Student: A tryptophan sits in a strand of this site, amid many glutamates and arginines. It belongs to our target, a NUDIX domain-containing protein from Streptosporangiaceae.

Target: MRTRRGARIVLLDQDDRILLIRHRYDGVIVVPGAPDREFFWVPPGGGLEQGEDFLQAARRELLEETGLTEVEWGPCLWTLDADVRWGGEPVHMHERYFLARARGTQAVTRARLEAGEQEAITDHRWWSSAELVAAETTETLRPVGLAELLAEVLAARGRPSGEPRALRSGVDQGEELGP

Starting nanobody: QVQLVESGGGLVQAGDSLRLSCAASGRTFSLYSMGWFRQALGKEREFVAVINSRGRRTYYTDSVKGRFTISRDNAKNTVYLQMNSLKPEDTAVYYCAREISFHYGLDTDERDYAYWGQGTQVTVSS

In silico complex, binder last:
């Protein structure tokens, strides 16, 4: 089974809101038993490129997707391991999620989408923890359990963590979606 | 559905240049990495070049580095392959392909591509 590796950014603003990007679901990455919704929300990020480590990929993806250059990088918060169908092929996905804190919210709201991008990337939005909780039953938020995960991060801000929390998903477990 | 249509192939002599074009249908072109692959007679299809969604990063197979340039125009839903200093070894059917997912880019494995054009023949005589 091939492994695909990705890096994502838990980007927080001054009010502890997380930036998520809304994608139209296209049926490419499938976890059997997952809800069939038209859209999902995911932190900025993407796959590693040749020669990159995870943090290099995270820094590159954040710059590409938000234009931000002035962020305070924190630790790797989470690792996600998920067995998915990728265009019908079984693939293991390994992602790492890095904390970053933006100075203000304005830099991200200036990002522009080309017309073609608007069909698949339909929005980006800063979410509060309360908004995530309220949306859990009506929106697909990734990773699964995002509201609880973020709450844990915010609650632990006086206690540095050296080890990321492992998140798990798989075909037979049916609980977490890939990216 | 996405449709990809290659053009610009032909018969040329060694040392000549050609420019291939690939027109894509649909409104999501600018989200995806686009690749060029080629298949010589009797051989397996091989990776040639890939360009990321915004057109800022590229990757090439070693045998074409310095001679071929991939580019894209997202306003026209088109990807290009400029082929300079062509050699008889470049003779193949050239295929344009779109990556299956926009979450990852710059893939060199054909299994990561879901949509393929019909191909355009490039023949380089010595």
């Amino acid at each position: 089974m091939r492994t695909r590796r990705g890096a994502r950014i838990v980007l927080l603003d001054q009010d502890d809101r997380i930036l998520l990007i809304r994608h139209r679901y296209d049926g490419v990455i499938v976890v059997p038993g997952a809800p069939d919704r038209e859209f999902f929300w995911v932190p900025p990020g993407g796959g590693l490129e040749q020669g990159e480590d995870f943090l290099q990929a995270a820094r590159r993806e954040l710059l590409e997707e938000t234009g931000l250059t002035e962020v305070e990088w924190g630790p790797c918060l989470w690792t996600l391991d998920a067995d998915v169908r990728w265009g019908g092929e079984p693939v293991h996905m390994h992602e790492r999620y890095f904390l970053a804190r933006a100075r203000g919210t304005q830099a991200v709201t200036r990002a522009r989408l080309e017309a073609g991008e608007q069909e698949a990337i339909t929005d980006h939005r800063w979410w509060s923890s309360a908004e995530l909780v309220a949306a859990e039953t009506t929106e697909t938020l990734r990773p699964v359990g995002l509201a609880e995960l973020l709450a844990e991060v915010l609650a632990a801000r006086g206690r540095p963590s050296g080890e990321p929390r492992a998140l798990r998903s798989g075909v037979d477990q049916g609980e977490e979606l890939g990216p | 559905q996405v449709q990809l249509v290659e053009s610009g192939g032909g018969l040329v002599q060694a040392g000549d240049s050609l420019r291939l074009s690939c027109a894509a249908s649909g409104r999501t072109f600018s989200l995806y990495s686009m690749g060029w692959f080629r298949q010589a007679l009797g051989k397996e299809r091989e990776f040639v070049a890939v360009i990321n969604s915004r057109g800022r990063r590229t990757y090439y197979t070693d045998s074409v580095k310095g001679r071929f340039t991939i580019s894209r125009d997202n306003a026209k839903n088109t990807v290009y392959l400029q082929m300079n200093s062509l050699k008889p070894e470049d003779t193949a059917v050239y295929y344009c392909a779109r990556e299956i997912s926009f979450h990852y880019g710059l893939d060199t494995d054909e299994r990561d591509y879901a949509y393929w054009g019909q191909g355009t023949q490039v023949t380089v005589s010595s």

Tutor: That is target Trp86. Numbering runs sequentially along each chain, not by an antibody scheme. The structures are models, so every effect on binding is a prediction, not a measurement.

Student: Take the binder changes Thr28Lys in CDR1 and Asp109Tyr in CDR3. The old residues only graze target Glu119 and Arg2, respectively.

Tutor: The pair is expected to reduce affinity, and no reliable pose emerges. Such faint contacts don't explain the loss.

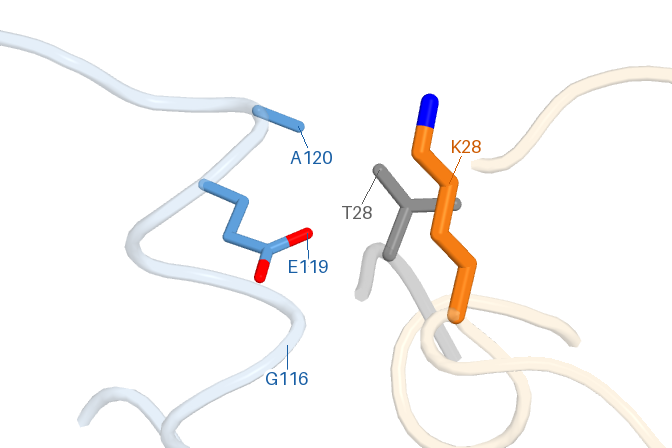
Thr28Lys near target Glu119 and Ala120, with the old side chain gray, the new one orange and target residues blue. Only one of the repeated predictions is pictured each time, with dashes for its possible hydrogen bonds; the discussion ignores those that don't recur across predictions.

Student: Ile100Phe? This CDR3 isoleucine rests against target Val28 and Trp86.

Tutor: The modelled interaction gets weaker, with no dependable pose. An aromatic ring may be too bulky for this hydrophobic patch.

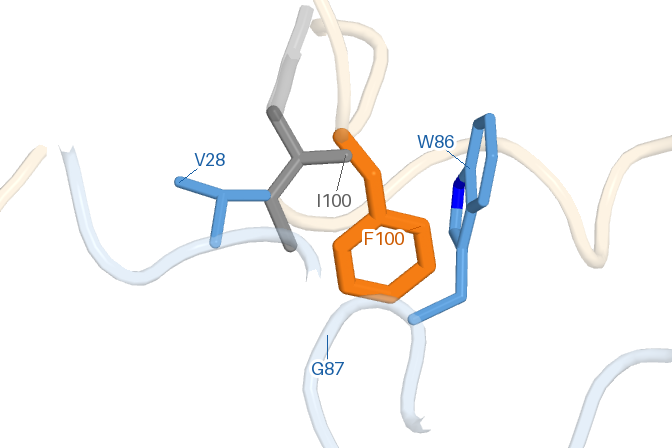
Ile100Phe beside target Val28, Trp86 and Gly87.

Student: Tyr59Gln with His103Leu? Tyr59 in CDR2 contacts target Gln50. His103 in CDR3 meets target His23 and Phe40, with a backbone hydrogen bond to Gly47.

Tutor: Together they are expected to reduce affinity, and the placement becomes uncertain. Either lost ring could matter.

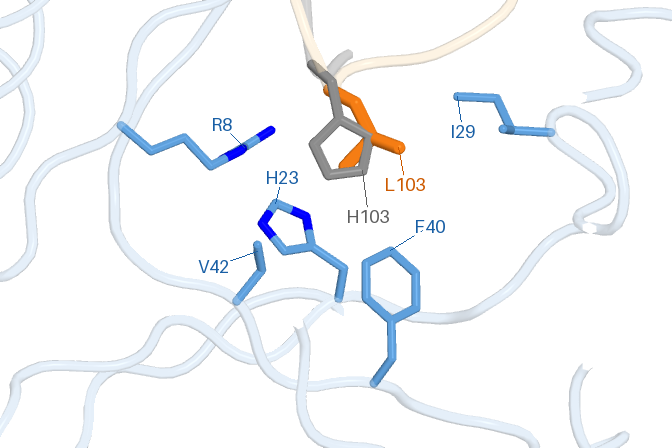
His103Leu among target Arg8, His23 and Phe40.

Student: Thr28Tyr, Arg57His, Tyr59Leu and Leu106Asn? Thr28 grazes target Glu119 and Tyr59 contacts Gln50. Arg57 in CDR2 forms a salt bridge with target Glu49, which Leu106 in CDR3 also touches.

Tutor: The modelled interaction weakens, without a trustworthy pose. Losing the salt bridge is one plausible cause among several.

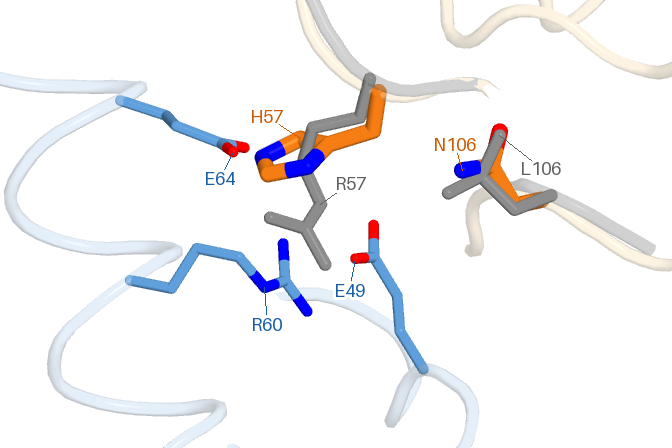
Arg57His and Leu106Asn, laid onto the parent's pose, near target Glu49, Arg60 and Glu64.

Student: Tyr104Ser? This CDR3 tyrosine lies against target Arg4, Gly46, Gly47, Trp86 and Met93, and hydrogen-bonds to Glu95.

Tutor: It is expected to enhance affinity, and this variant becomes the parent. Serine only brushes target Arg4, Gly47 and Glu61, but the pose shifts. Binder Arg57 and Arg98 gain salt bridges to Glu64 and Asp26, respectively, while binder Arg54 loses its bridge to Glu117. Removing the ring probably lets the loop settle differently.

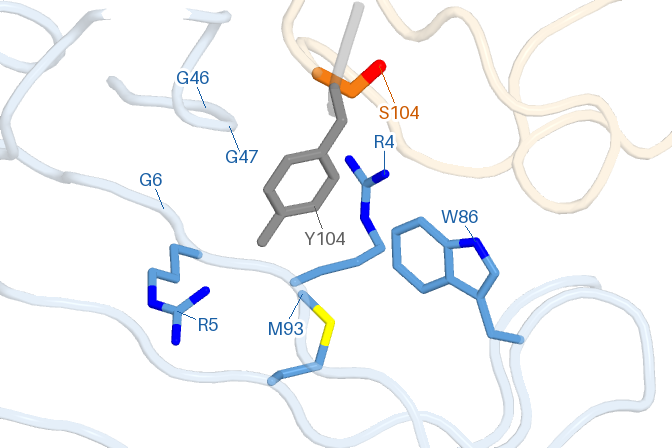
Tyr104Ser near target Arg4, Gly47, Trp86 and Met93.

Student: Arg57Gly? The arginine now bridges target Glu49 and Glu64, though it sits close to the like-charged Arg60.

Tutor: The modelled interaction gets much weaker, and no convincing pose remains. The salt bridges apparently outweigh the repulsion, though glycine may also loosen the loop.

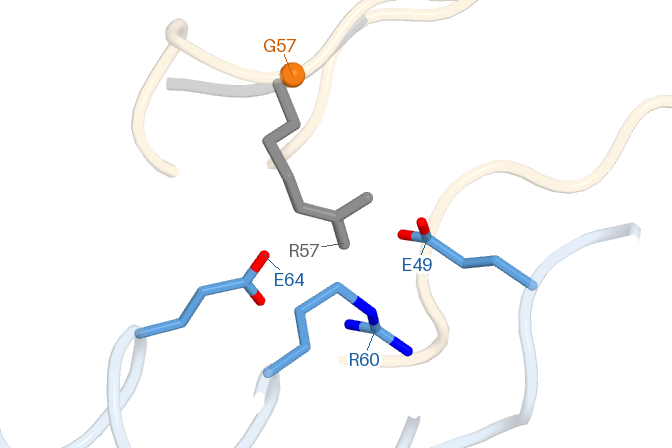
Arg57Gly near target Glu49, Arg60 and Glu64.

Student: Gly105Thr and Leu106Ile, in CDR3? Gly105 skims target Gly47 and Glu49. Leu106 leans on Glu49 and makes a backbone hydrogen bond with it.

Tutor: The modelled interaction gets stronger, so both carry forward. Thr105 hydrogen-bonds to target Glu61 and the Gly47 backbone, while Ile106 keeps the backbone bond. Threonine's hydroxyl suits this polar spot, though neither change appears alone.

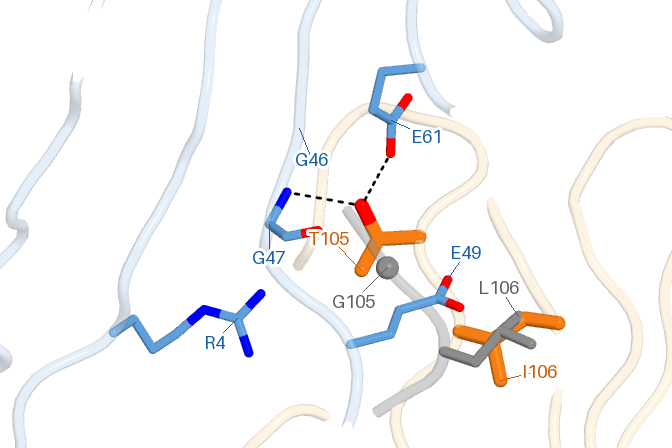
Gly105Thr and Leu106Ile beside target Gly47, Glu49 and Glu61.

Student: Tyr115Phe? That CDR3 ring sits against target Val28.

Tutor: Predicted affinity is about the same, so the parent stays. Phenylalanine keeps the contact, suggesting the hydroxyl is dispensable.

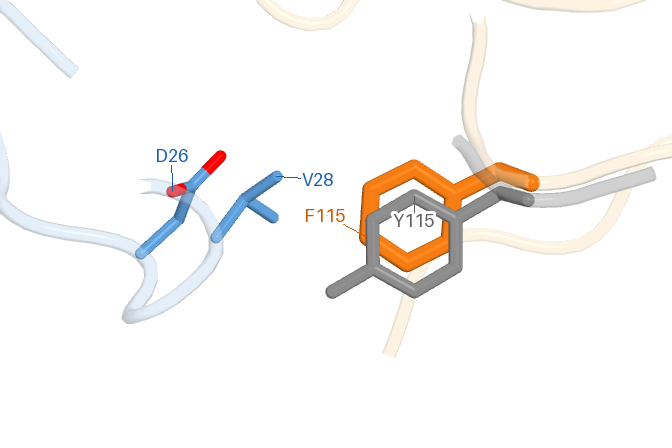
Tyr115Phe near target Asp26 and Val28.

Student: Leu31Gly, Glu99Ala, Ile100Val and Tyr115Phe together? Leu31 in CDR1 touches target Ala120 and Ile121, and Glu99 in CDR3 has no lasting partner. Ile100 covers target Val28, Ile29, Trp86 and Gly87, and Tyr115 meets Val28.

Tutor: This set is expected to enhance affinity and becomes the parent. Gly31 and Ala99 make no stable contact, Val100 keeps Val28, Ile29 and Trp86, and Phe115 keeps Val28. Binder Arg27 gains a salt bridge to target Glu38. Smaller side chains may ease the fit, but no single change can take the credit.

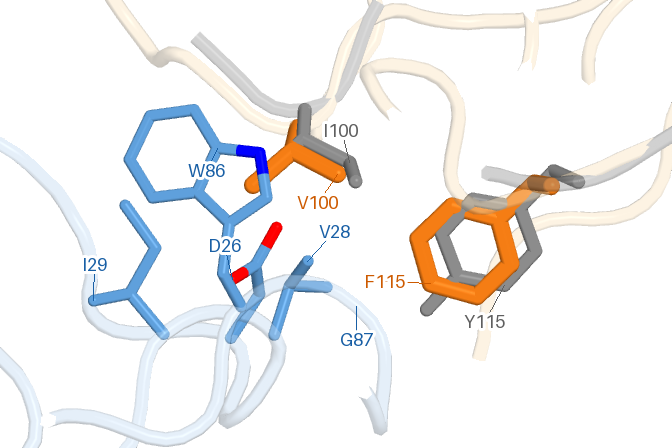
Ile100Val and Tyr115Phe beside target Val28, Ile29 and Trp86.

Student: His103Asn with Asp112Ser? His103 now hydrogen-bonds to target Arg8, Glu65 and the Gly45 backbone. Asp112 in CDR3 bridges target Arg2 and Arg4 and hydrogen-bonds to Trp86.

Tutor: The pair is expected to reduce affinity. Asn103 merely rests on Gly46, Ser112 hardly reaches Arg2, and binder Asp107 loses its bridge to Arg4. Both polar networks disappear, so either could be responsible.

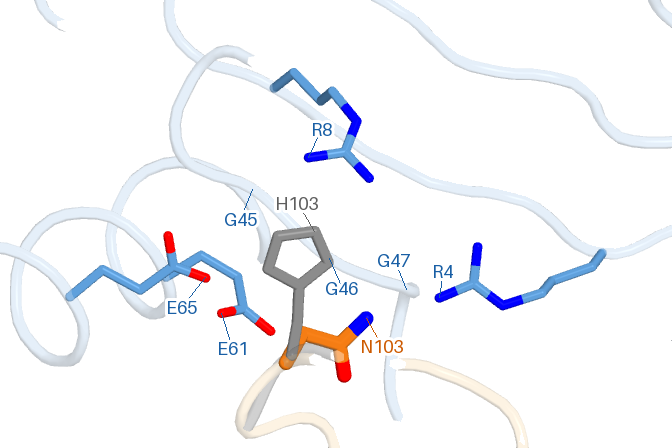
His103Asn near target Arg8, Gly45, Gly46 and Glu65.

Student: Arg56Lys, Val100Trp, Thr105Lys and Ile106Lys? Arg56 in CDR2 grazes target Glu114, and Val100 occupies the Trp86 patch. Thr105 bonds to target Gly47 and Glu61, and Ile106 to Glu49.

Tutor: The modelled interaction gets far weaker, with no credible pose. Tryptophan may crowd the patch, or the lysines may fit poorly near the target's arginines.

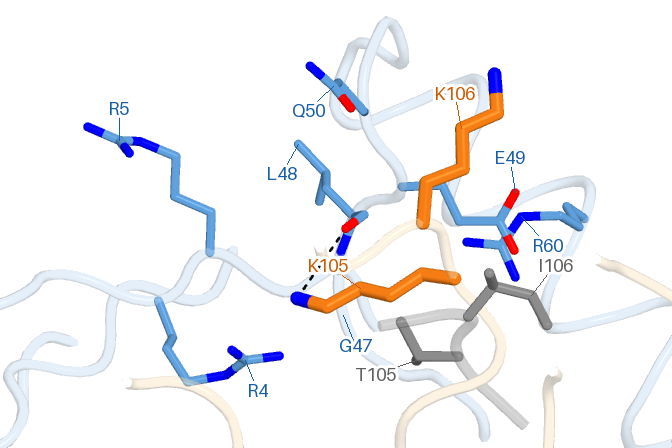
Thr105Lys and Ile106Lys near target Arg4, Gly47, Glu49 and Arg60.

Student: Phe102Gly? This CDR3 ring nestles against target His23, Ile29 and Phe40.

Tutor: The modelled interaction is essentially unchanged, and the parent stays. Glycine only skims target His23 and Ile121. The contacts don't explain why losing the ring costs so little.

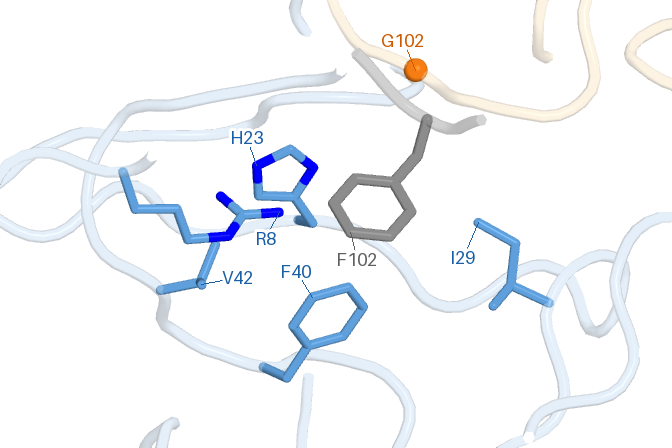
Phe102Gly among target His23, Ile29 and Phe40.

Student: Arg111Trp? This CDR3 arginine makes a backbone hydrogen bond with target Arg2, with their positive charges close together.

Tutor: It is expected to reduce affinity. The backbone bond survives, but binder His103 loses its bonds to Arg8 and Gly45, and binder Arg27 its bridge to Glu38. The bulky ring may disturb how the loop sits.

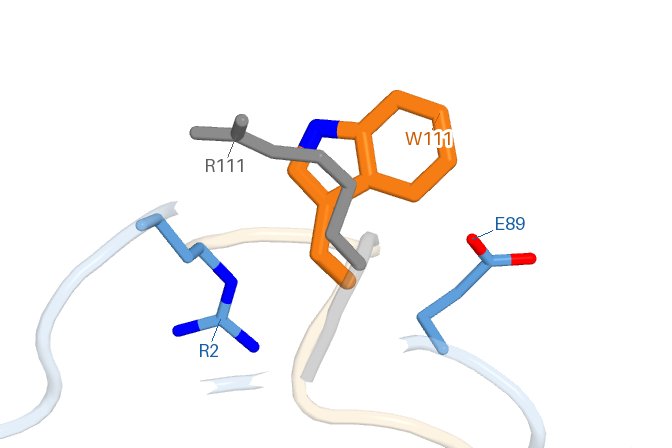
Arg111Trp near target Arg2 and Glu89.

Student: Arg27Thr? In CDR1, the arginine bridges target Glu38 and lies against Arg24.

Tutor: Expected affinity holds level, so the parent remains. Threonine has no lasting contact, while binder Asn52 gains a hydrogen bond to Glu64. The lost attraction and repulsion may roughly cancel.

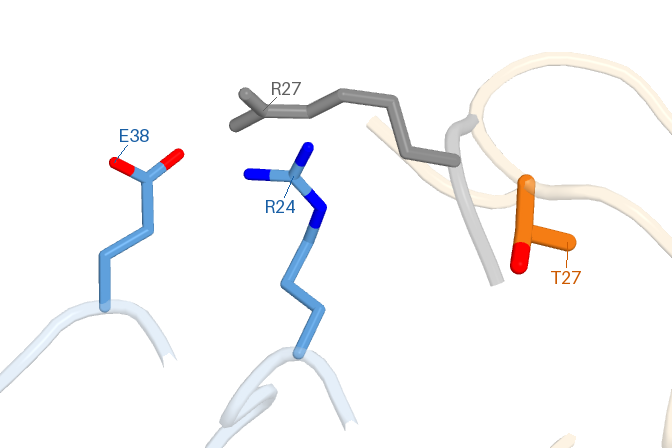
Arg27Thr near target Arg24 and Glu38.

Student: Arg54Pro with Phe102Gly? Arg54 in CDR2 hydrogen-bonds to the target's Glu64 backbone, and Phe102 meets His23, Ile29 and Phe40.

Tutor: The modelled interaction hardly changes, and neither is kept. Pro54 brushes target Ala115, and Gly102 brushes Ala120 and Ile121. Neither original side chain seems essential.

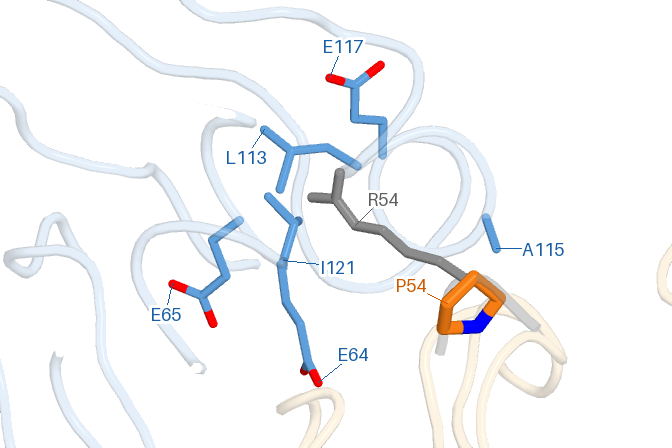
Arg54Pro near target Glu64, Ala115 and Glu117.

Student: Val100Leu? The valine touches target Val28, Ile29 and Trp86.

Tutor: Predicted affinity stays about even, leaving the parent in place. Leucine keeps Val28 and Trp86 and trades Ile29 for Gly87. The patch seems to accept various aliphatic shapes.

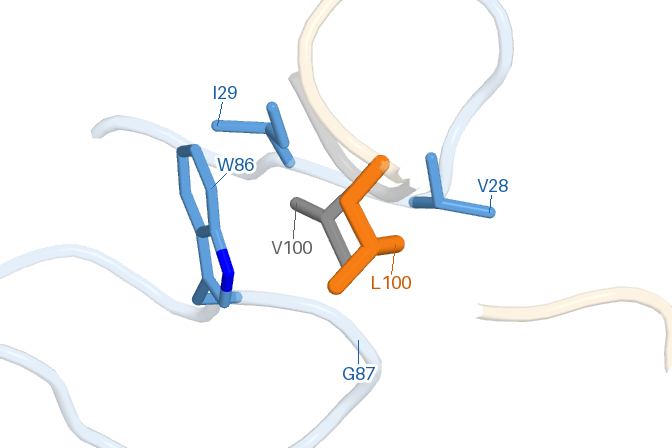
Val100Leu beside target Val28, Ile29, Trp86 and Gly87.

Student: Which design comes out best?

Tutor: The one carrying Leu31Gly, Glu99Ala, Ile100Val, Tyr104Ser, Gly105Thr, Leu106Ile and Tyr115Phe. Its modelled interaction is far stronger than the starting design's, with moderate confidence in the interface.

Best design: QVQLVESGGGLVQAGDSLRLSCAASGRTFSGYSMGWFRQALGKEREFVAVINSRGRRTYYTDSVKGRFTISRDNAKNTVYLQMNSLKPEDTAVYYCARAVSFHSTIDTDERDYAFWGQGTQVTVSS

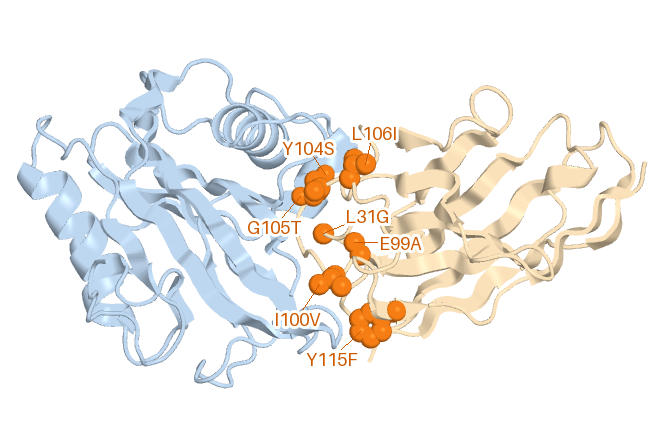
The whole final complex, with the target pale blue, the binder pale orange and side chains that differ from the start as orange spheres.

Student: What does this target want from a binder?

Tutor: The predictions favor arginine at binder position 57, facing target Glu49 and Glu64, and an aliphatic residue at 100 against Val28 and Trp86. They prefer serine to tyrosine at 104, and favor Thr105 with Ile106 along target Gly47, Glu49 and Glu61.

They also support keeping binder His103 for target Arg8 and Glu65, and Asp112 for Arg2 and Arg4, though those changes come only in combinations. Binder positions 27, 54 and 102 look tolerant, and 115 takes tyrosine or phenylalanine. The models argue against glycine at 57, aromatic bulk at 100, tryptophan at 111 and, less certainly, lysines at 105 and 106.